The target was a transcriptional regulator from Mycobacteriales.

Target sequence: MPGAKESTTLPPPLLVAATETLRHLGPRRFSLTAVAEAAGVSRGTVHNVFGTRDDAIAAALDHLSAAFIETMAVEVNQLDTLAEQVAAAAVLISAHRRRSAAEPRAINQSVLVLLLEHGGDELMRRSVELWTPLVRAAQRRGEVGNTLDAGRAGEWIVRMLFSFELLPPMRVNLDSPRAVRRFVCDHIIAGLTGGHRDQSA

Starting nanobody sequence: QVQLQESGGGLVQPGGSLRLSCAASGFFFQFSAIYWVRQAPEKGLEWVSTISGFSGTTYYKDSVKGRFTVSRDNAKNTLYLQMNSLKPEDAAQYYCARLSGFEVTEYYRGQGTQVTVSS

Here is the predicted structure of the unmutated complex.
């Protein structure tokens, strides 16, 4: 029995309004009044739900972090190989970068930048926790070496993926999914595959 | 495919209790924020409660705070809404819903379960 997709004029839940407000205004300009306006409710209602301004910011960051990780997990767990999984994630992040750059005030409104500035340790932990089992599965399939430290490999993947959001393009056309996939396979995945335990690239 | 199925609705007297369930599949339930929303006849959809994906933090509409409790069982991919001290104004079709995507713009909901409160 499939769930229904719904695109009606659903009032945004307060948590959604808080995340939208945080993305548009950043933490410094964030206010419960702004959340209330976005949600179409009173400021008192927002206060009763979240508590303080800082509590609402923390709730918004937690929600955005969860949405980021879920989006990655959905995209990658349908794919059969680690190379395909990393490439799909890189394409997704590069597409998100394009949308963030096109919006006014994009620097302070990028979801990944916001999360890294205000919750980066937790985002890194959750991201590495997503990728480490995928590396282990790839080891079992013979795609990468069995002696590779899967946690370190997971961190390598996360650091490389975040670079697609954080660093400007130079030689790689980040607007081309094909170019991004090629870069991932040629360089990022290759960076995981050494022939020997103590080899330096 | 995303699937959400609500159950547990029924007829209760004012002051009674019901427990709603929402069975989920086709997505990573443990990462998702899940919402309870409701719709009374001739009214729009109204947000009731949310439970976050990572922290498990819960949020409630003022009119239900203290009476309703949302919870989740990630091992069973199931969301619950315990509704106590039910009032006639709580009578509605209840839905669970999720948001997805980086920018949290896609809504999915189930078919709903009916809660009727009458003497």
């Amino acid at each position: 029995m499939p769930g229904a997709k719904e695109s009606t004029t659903l009032p945004p839940p307060l948590l959604v309004a808080a995340t939208e407000t945080l993305r548009h205004l950043g933490p410094r300009r964030f206010s419960l009044t702004a959340v209330a306006e976005a949600a179409g409710v009173s400021r008192g209602t927002v206060h009763n739900v979240f508590g303080t301004r800082d509590d609402a910011i923390a709730a918004a960051l937690d929600h955005l972090s969860a949405a980021f990780i879920e989006t990655m997990a959905v995209e990658v767990n349908q794919l059969d190989t680690l190379a395909e999984q990393v490439a799909a994630a890189a394409v997704l992040i590069s597409a998100h970068r394009r949308r963030s750059a096109a919006e006014p005030r994009a620097i302070n409104q990028s979801v990944l930048v916001l999360l890294l500035e205000h919750g980066g340790d937790e985002l890194m932990r959750r991201s590495v926790e997503l990728w480490t089992p995928l590396v282990r599965a790839a080891q079992r399939r013979g795609e990468v070496g069995n002696t590779l430290d899967a946690g370190r490999a997971g961190e390598w993947i996360v650091r490389m993926l975040f670079s697609f959001e954080l660093l400007p393009p130079m030689r790689v056309n980040l607007d081309s999914p094909r170019a991004v996939r090629r870069f991932v396979c040629d360089h990022i995945i290759a960076g995981l595959t050494g022939g020997h335990r103590d080899q330096s690239a | 495919q995303v699937q959400l199925q609500e159950s547990g609705g029924g007829l209760v007297q004012p002051g009674g209790s019901l427990r709603l369930s929402c069975a989920a599949s086709g997505f990573f339930f443990q990462f998702s924020a899940i919402y309870w929303v409701r719709q009374a006849p001739e009214k729009g959809l109204e947000w009731v409660s949310t439970i976050s994906g990572f922290s498990g933090t819960t949020y409630y509409k003022d009119s239900v705070k203290g009476r309703f409790t949302v919870s989740r069982d990630n091992a069973k991919n199931t969301l619950y809404l315990q509704m106590n001290s039910l009032k006639p104004e709580d009578a509605a079709q209840y839905y669970c819903a999720r948001l997805s995507g980086f920018e949290v713009t896609e809504y999915y909901r189930g078919q709903g379960t009916q809660v009727t409160v009458s003497s």

All structures and binding outcomes described here were computed rather than measured.

The first trial changed the starting nanobody, the initial reference, from F to M at position 28 in CDR1, where the ring rested on target A73 and N77. Our model estimated that the change diminished binding. The variant had no reliable pose, but a flexible chain may have covered this surface less well than a flat ring.

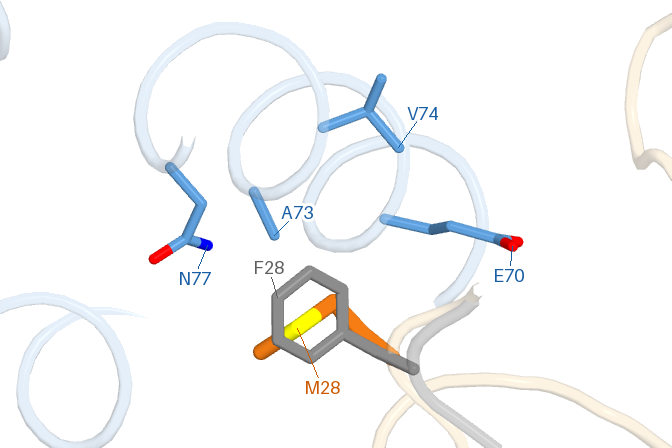
F to M at position 28 near target A73 and N77, with the old side chain gray, the new one orange and target residues blue. Each close-up shows one of several predicted models, with close polar atoms joined by dashes; some don't hold up in repeat predictions, and the text doesn't count them.

Trial 2 changed Y to T at position 59 in CDR2, which lay against target V49, F50 and A59. Given threonine, the model expected weaker binding. The complex could not be modelled with confidence; threonine was probably too short to reach this hydrophobic patch.

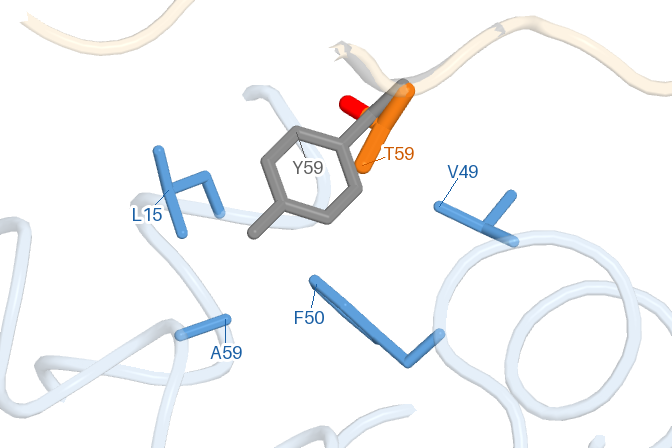
Y to T at position 59, overlaid on the reference pose beside target V49, F50 and A59.

Trial 3 changed F to R at position 54 in CDR2, which contacted target S65, A66, I69 and R126. This amounted to a predicted downgrade in binding. No dependable pose emerged, though placing a positive charge beside target R126 was a plausible cause.

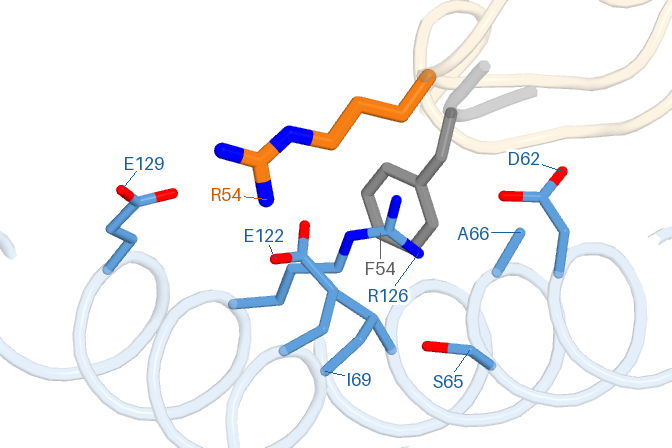
F to R at position 54, overlaid on the reference pose beside target A66, I69 and R126.

Trial 4 changed S to Y at position 32 in CDR1, which hydrogen-bonded to target E70. The change compromised predicted affinity. The binder's placement became uncertain, perhaps because the large ring did not fit where serine had made its bond.

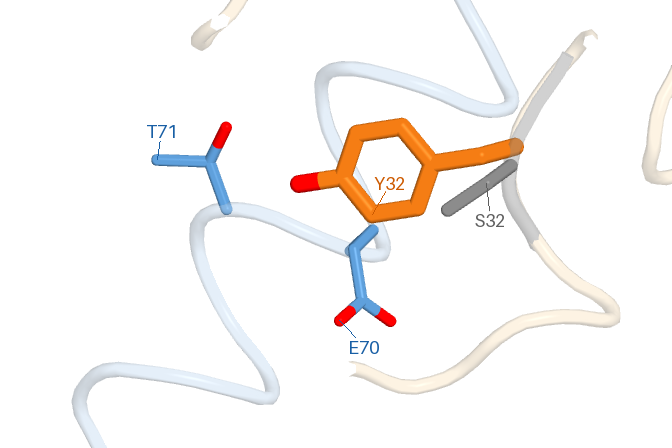
S to Y at position 32, with target E70 and T71.

Trial 5 changed L to V at position 99 in CDR3, which sat against target V16. The computed consequence for complex formation was negligible, and leucine was kept. Valine only grazed target V16 and E70, and binder Y107 lost contact with target L10, suggesting some tolerance for looser packing here.

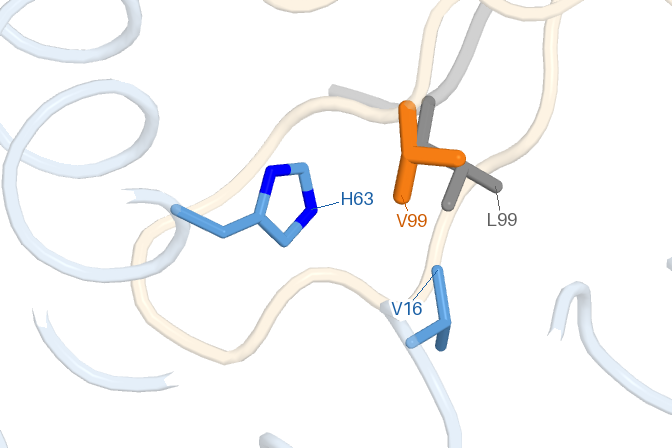
L to V at position 99, with target V16 and H63.

Trial 6 changed E to N at position 103 in CDR3, which formed a salt bridge with target R23 but also lay near the target's own E103. Engineered into the reference, the change preserved modelled binding and was not retained. Asparagine made no lasting contact, and binder F102 left target H96. Losing an attraction and a repulsion together may have evened out.

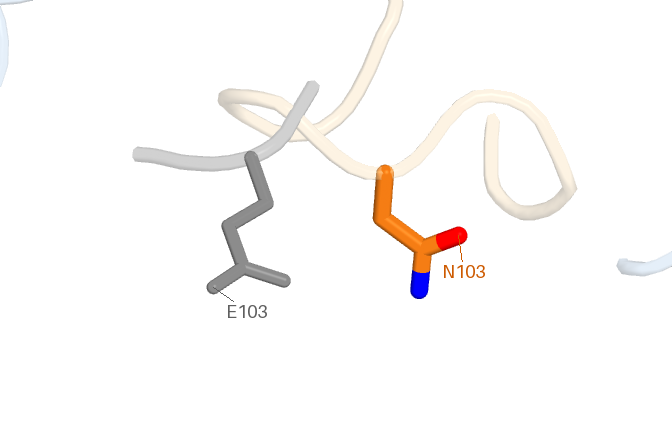
E to N at position 103, with the reference binder overlaid on the new pose and no target residue near enough to draw.

Trial 7 changed F to H at position 28, the ring on target A73 and N77. Our model estimated that this reduced binding. It gave no trustworthy pose, but together with the methionine result, this suggested a preference for a ring that was also hydrophobic.

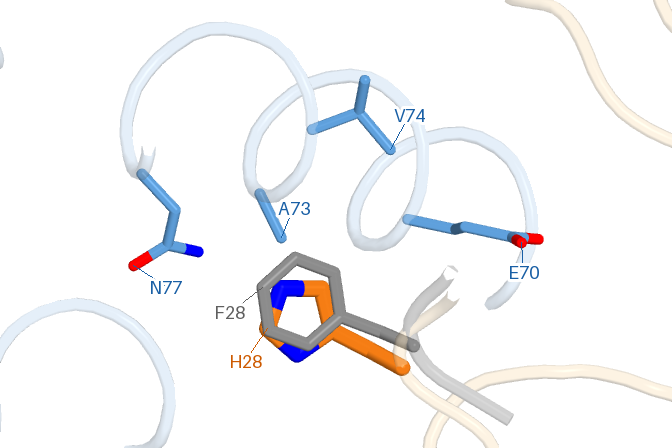
F to H at position 28, with target E70, A73, V74 and N77.

Trial 8 changed F to R at position 102 in CDR3, which nestled among target F68, T71, M72, L92 and H96. Given arginine, the model expected diminished binding. The bound arrangement was unresolved; burying a charge in this largely nonpolar pocket was probably costly.

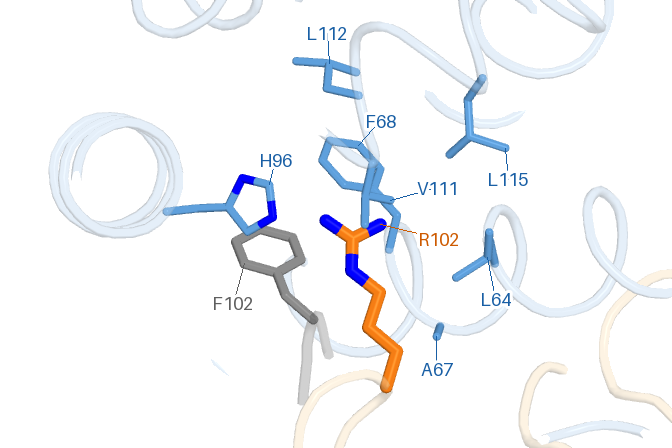
F to R at position 102, overlaid on the reference pose among target L64, F68, H96 and V111.

Trial 9 changed F to Y at position 31 in CDR1, which touched target I69 and E70. This was a predicted upgrade to binding, and the variant became the reference. Tyrosine kept both contacts and also reached target A73 and R126. Binder F54 gained a backbone hydrogen bond with target R126, while binder F102 exchanged target T71 for L64. The hydroxyl may have suited the polar edge of the site while the ring maintained its packing.

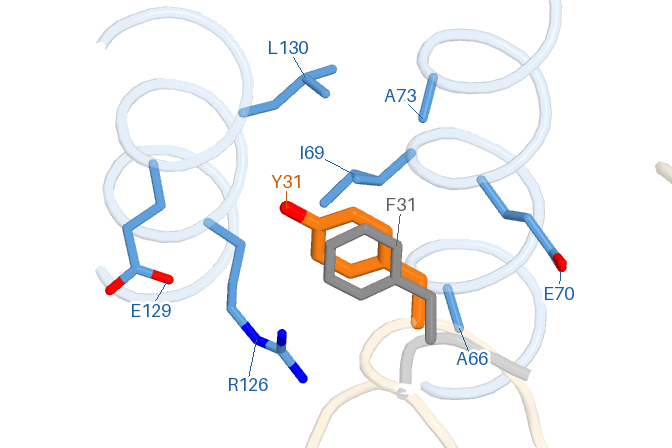
F to Y at position 31, with target I69, E70, A73 and R126.

Trial 10 changed G to Y at position 53 in CDR2, which only brushed target D62, A66 and R126. The change severely compromised predicted affinity. No convincing complex was obtained, and there was probably too little room for a ring so close to the target helix.

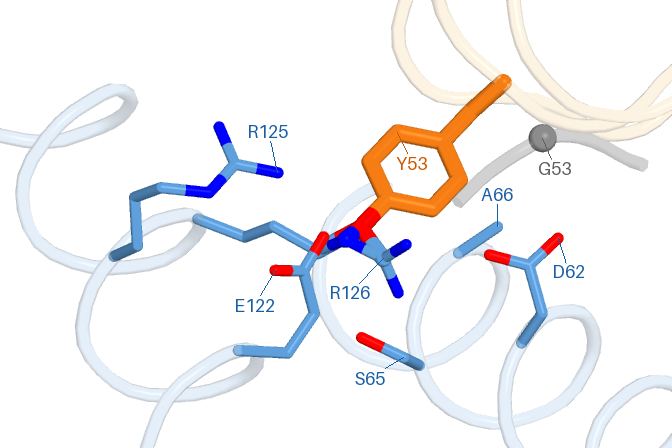
G to Y at position 53, with target D62, A66 and R126.

Trial 11 changed F to W at position 102, which in this reference contacted target L64 and A67. The computed effect on complex formation was neutral, so phenylalanine stayed. Tryptophan touched target A67, F68, T71, H96 and V111, and binder E103 gained a salt bridge with target R99. The pocket apparently accepted a larger ring, though the extra contacts brought no clear benefit.

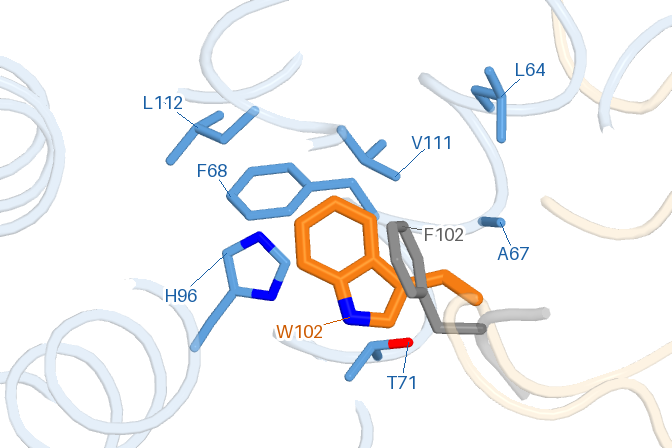
F to W at position 102, with target A67, F68, T71, H96 and V111.

Trial 12 changed F to M at position 54, which contacted target D62, S65, A66, I69, E122 and R126 and had a backbone hydrogen bond with that arginine. Built into the reference, methionine left modelled binding about the same and was not adopted. It still met target A66, I69 and R126, although binder S55 lost a backbone hydrogen bond with target D62. Hydrophobic cover of that central patch seemed sufficient.

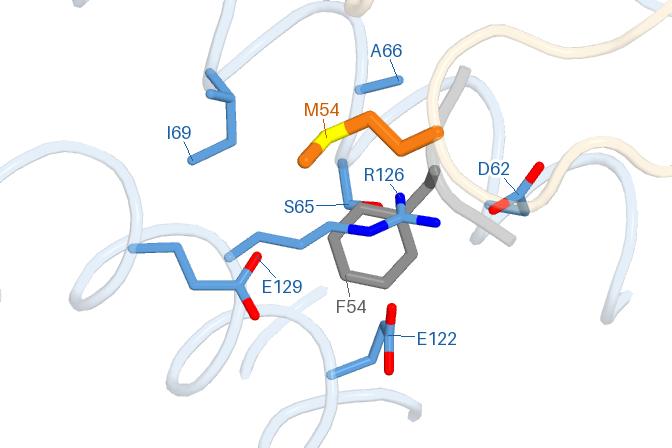
F to M at position 54, with target D62, A66, I69 and R126.

Trial 13 changed F to K at position 54, replacing the same ring over target A66, I69 and R126. Our model estimated that this greatly diminished binding. The variant could not be placed reliably. Since the similarly shaped methionine was tolerated and arginine was not, positive charge was the likely problem.

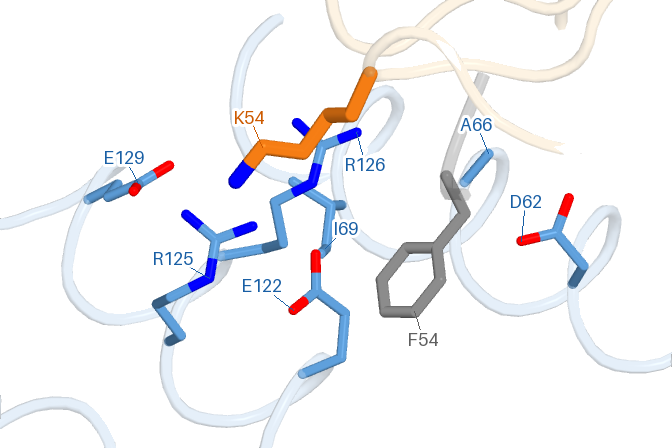
F to K at position 54, overlaid on the reference pose beside target I69, R125 and R126.

Trial 14 changed S to L at position 52 in CDR2, which hydrogen-bonded to target D62. Given leucine, the model expected greatly improved binding, and this variant, which also carried Y31, became the reference. Leucine fitted against target L15, A59 and D62. Binder F54 gained a backbone hydrogen bond with target D62, and binder L99 and F102 reached target H63 and V111, respectively. Filling a partly hydrophobic space apparently outweighed losing both the serine's bond and the contacts of binder residues 106 to 108 with target K5 and E6.

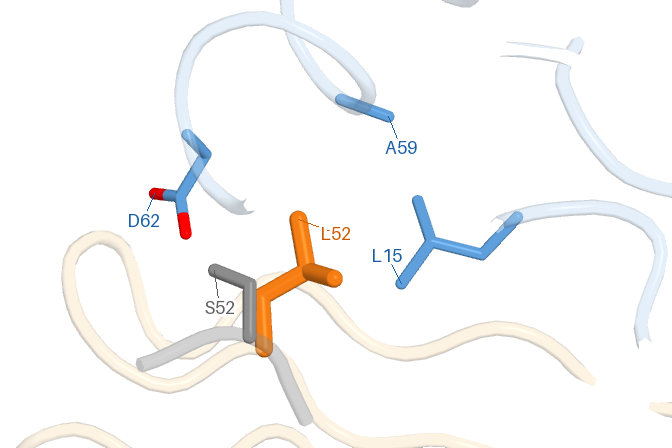
S to L at position 52, with target L15, A59 and D62.

Trial 15 changed Y to F at position 107 in CDR3, which leaned on target loop residues L10 and P13. This represented a predicted downgrade in binding. Phenylalanine held no stable contact, and binder Y59, D62 and E103 lost interactions with target A59, N48 and R23, respectively. The hydroxyl may have helped seat the ring, but the contacts did not show how.

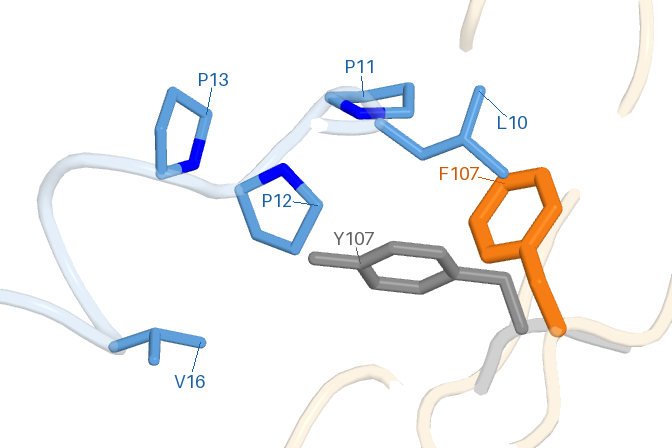
Y to F at position 107, with target L10, P13 and V16.

Trial 16 changed R to E at position 98 in CDR3, which formed a salt bridge with target E70. The change sharply lowered predicted affinity. Two negative charges now faced each other, and the probable repulsion was not offset by new CDR3 contacts with target K5, E6 and V16.

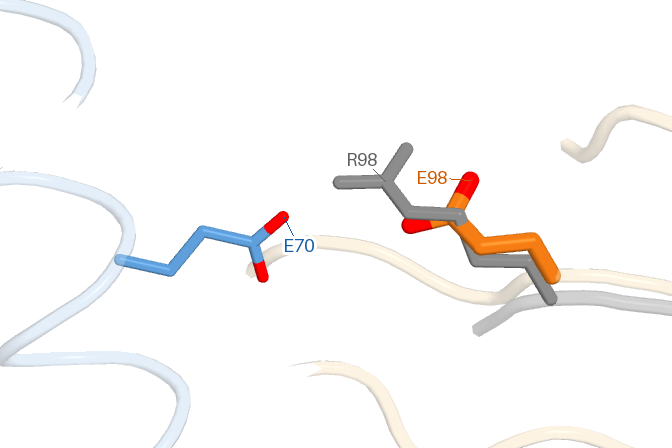
R to E at position 98, with target E70.

Trial 17 changed Y to V at position 31, which in this reference rested on target I69 and E70. The computed consequence for complex formation was a large loss. Valine kept only the E70 contact, the pose shifted, binder F28 left target E70, and binder L52 left target L15 and A59. An aromatic ring here probably helped hold the whole binder in position.

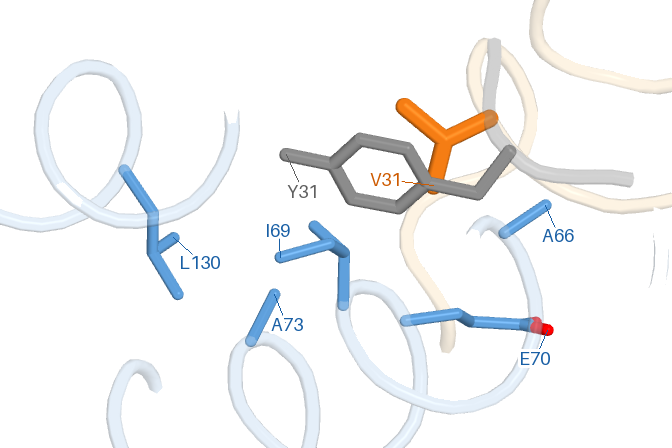
Y to V at position 31, with target I69, E70 and A73.

Trial 18 changed G to A at position 53, which lightly touched target D62. Engineered into the reference, the change tightened modelled binding and was kept. Alanine only skimmed target D62 and A66. Binder Y31 and V104 gained contacts with target A73 and V16, respectively, while binder E103 lost its salt bridge with target R23. Alanine's own contacts explained little, but a methyl group may have steadied the loop where tyrosine was too bulky.

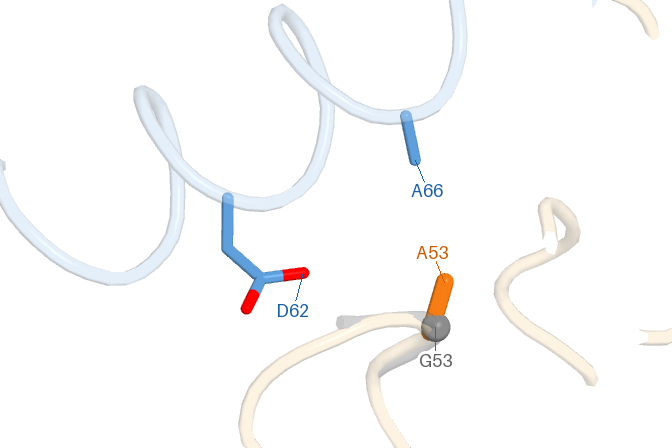
G to A at position 53, with target D62 and A66.

The best design combined F to Y at position 31, S to L at position 52 and G to A at position 53. It had a confidently modelled interface and was predicted to bind far better than the starting nanobody.

Final sequence: QVQLQESGGGLVQPGGSLRLSCAASGFFFQYSAIYWVRQAPEKGLEWVSTILAFSGTTYYKDSVKGRFTVSRDNAKNTLYLQMNSLKPEDAAQYYCARLSGFEVTEYYRGQGTQVTVSS

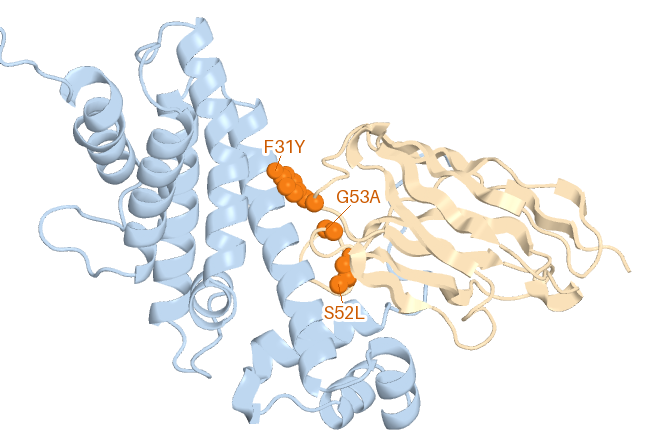
The final complex, with the target pale blue, the binder pale orange and side chains that differ from the start as orange spheres.

Overall, the predictions favored hydrophobic and aromatic side chains along the helical stretch from target A59 to N77. On the binder, this meant phenylalanine at 28, tyrosine at 31, leucine at 52, phenylalanine or methionine at 54, and phenylalanine or tryptophan at 102, with a small alanine at 53. They also favored arginine at 98 opposite target E70, tyrosine at 59 on target V49 and F50, and tyrosine at 107 beside target L10. Binder positions 99 and 103 each tolerated the one change tried. The predictions argued against positive charge at 54 or 102, negative charge at 98, bulky rings at 32 or 53, short side chains at 31 or 59, methionine or histidine at 28, and removal of the hydroxyl at 107.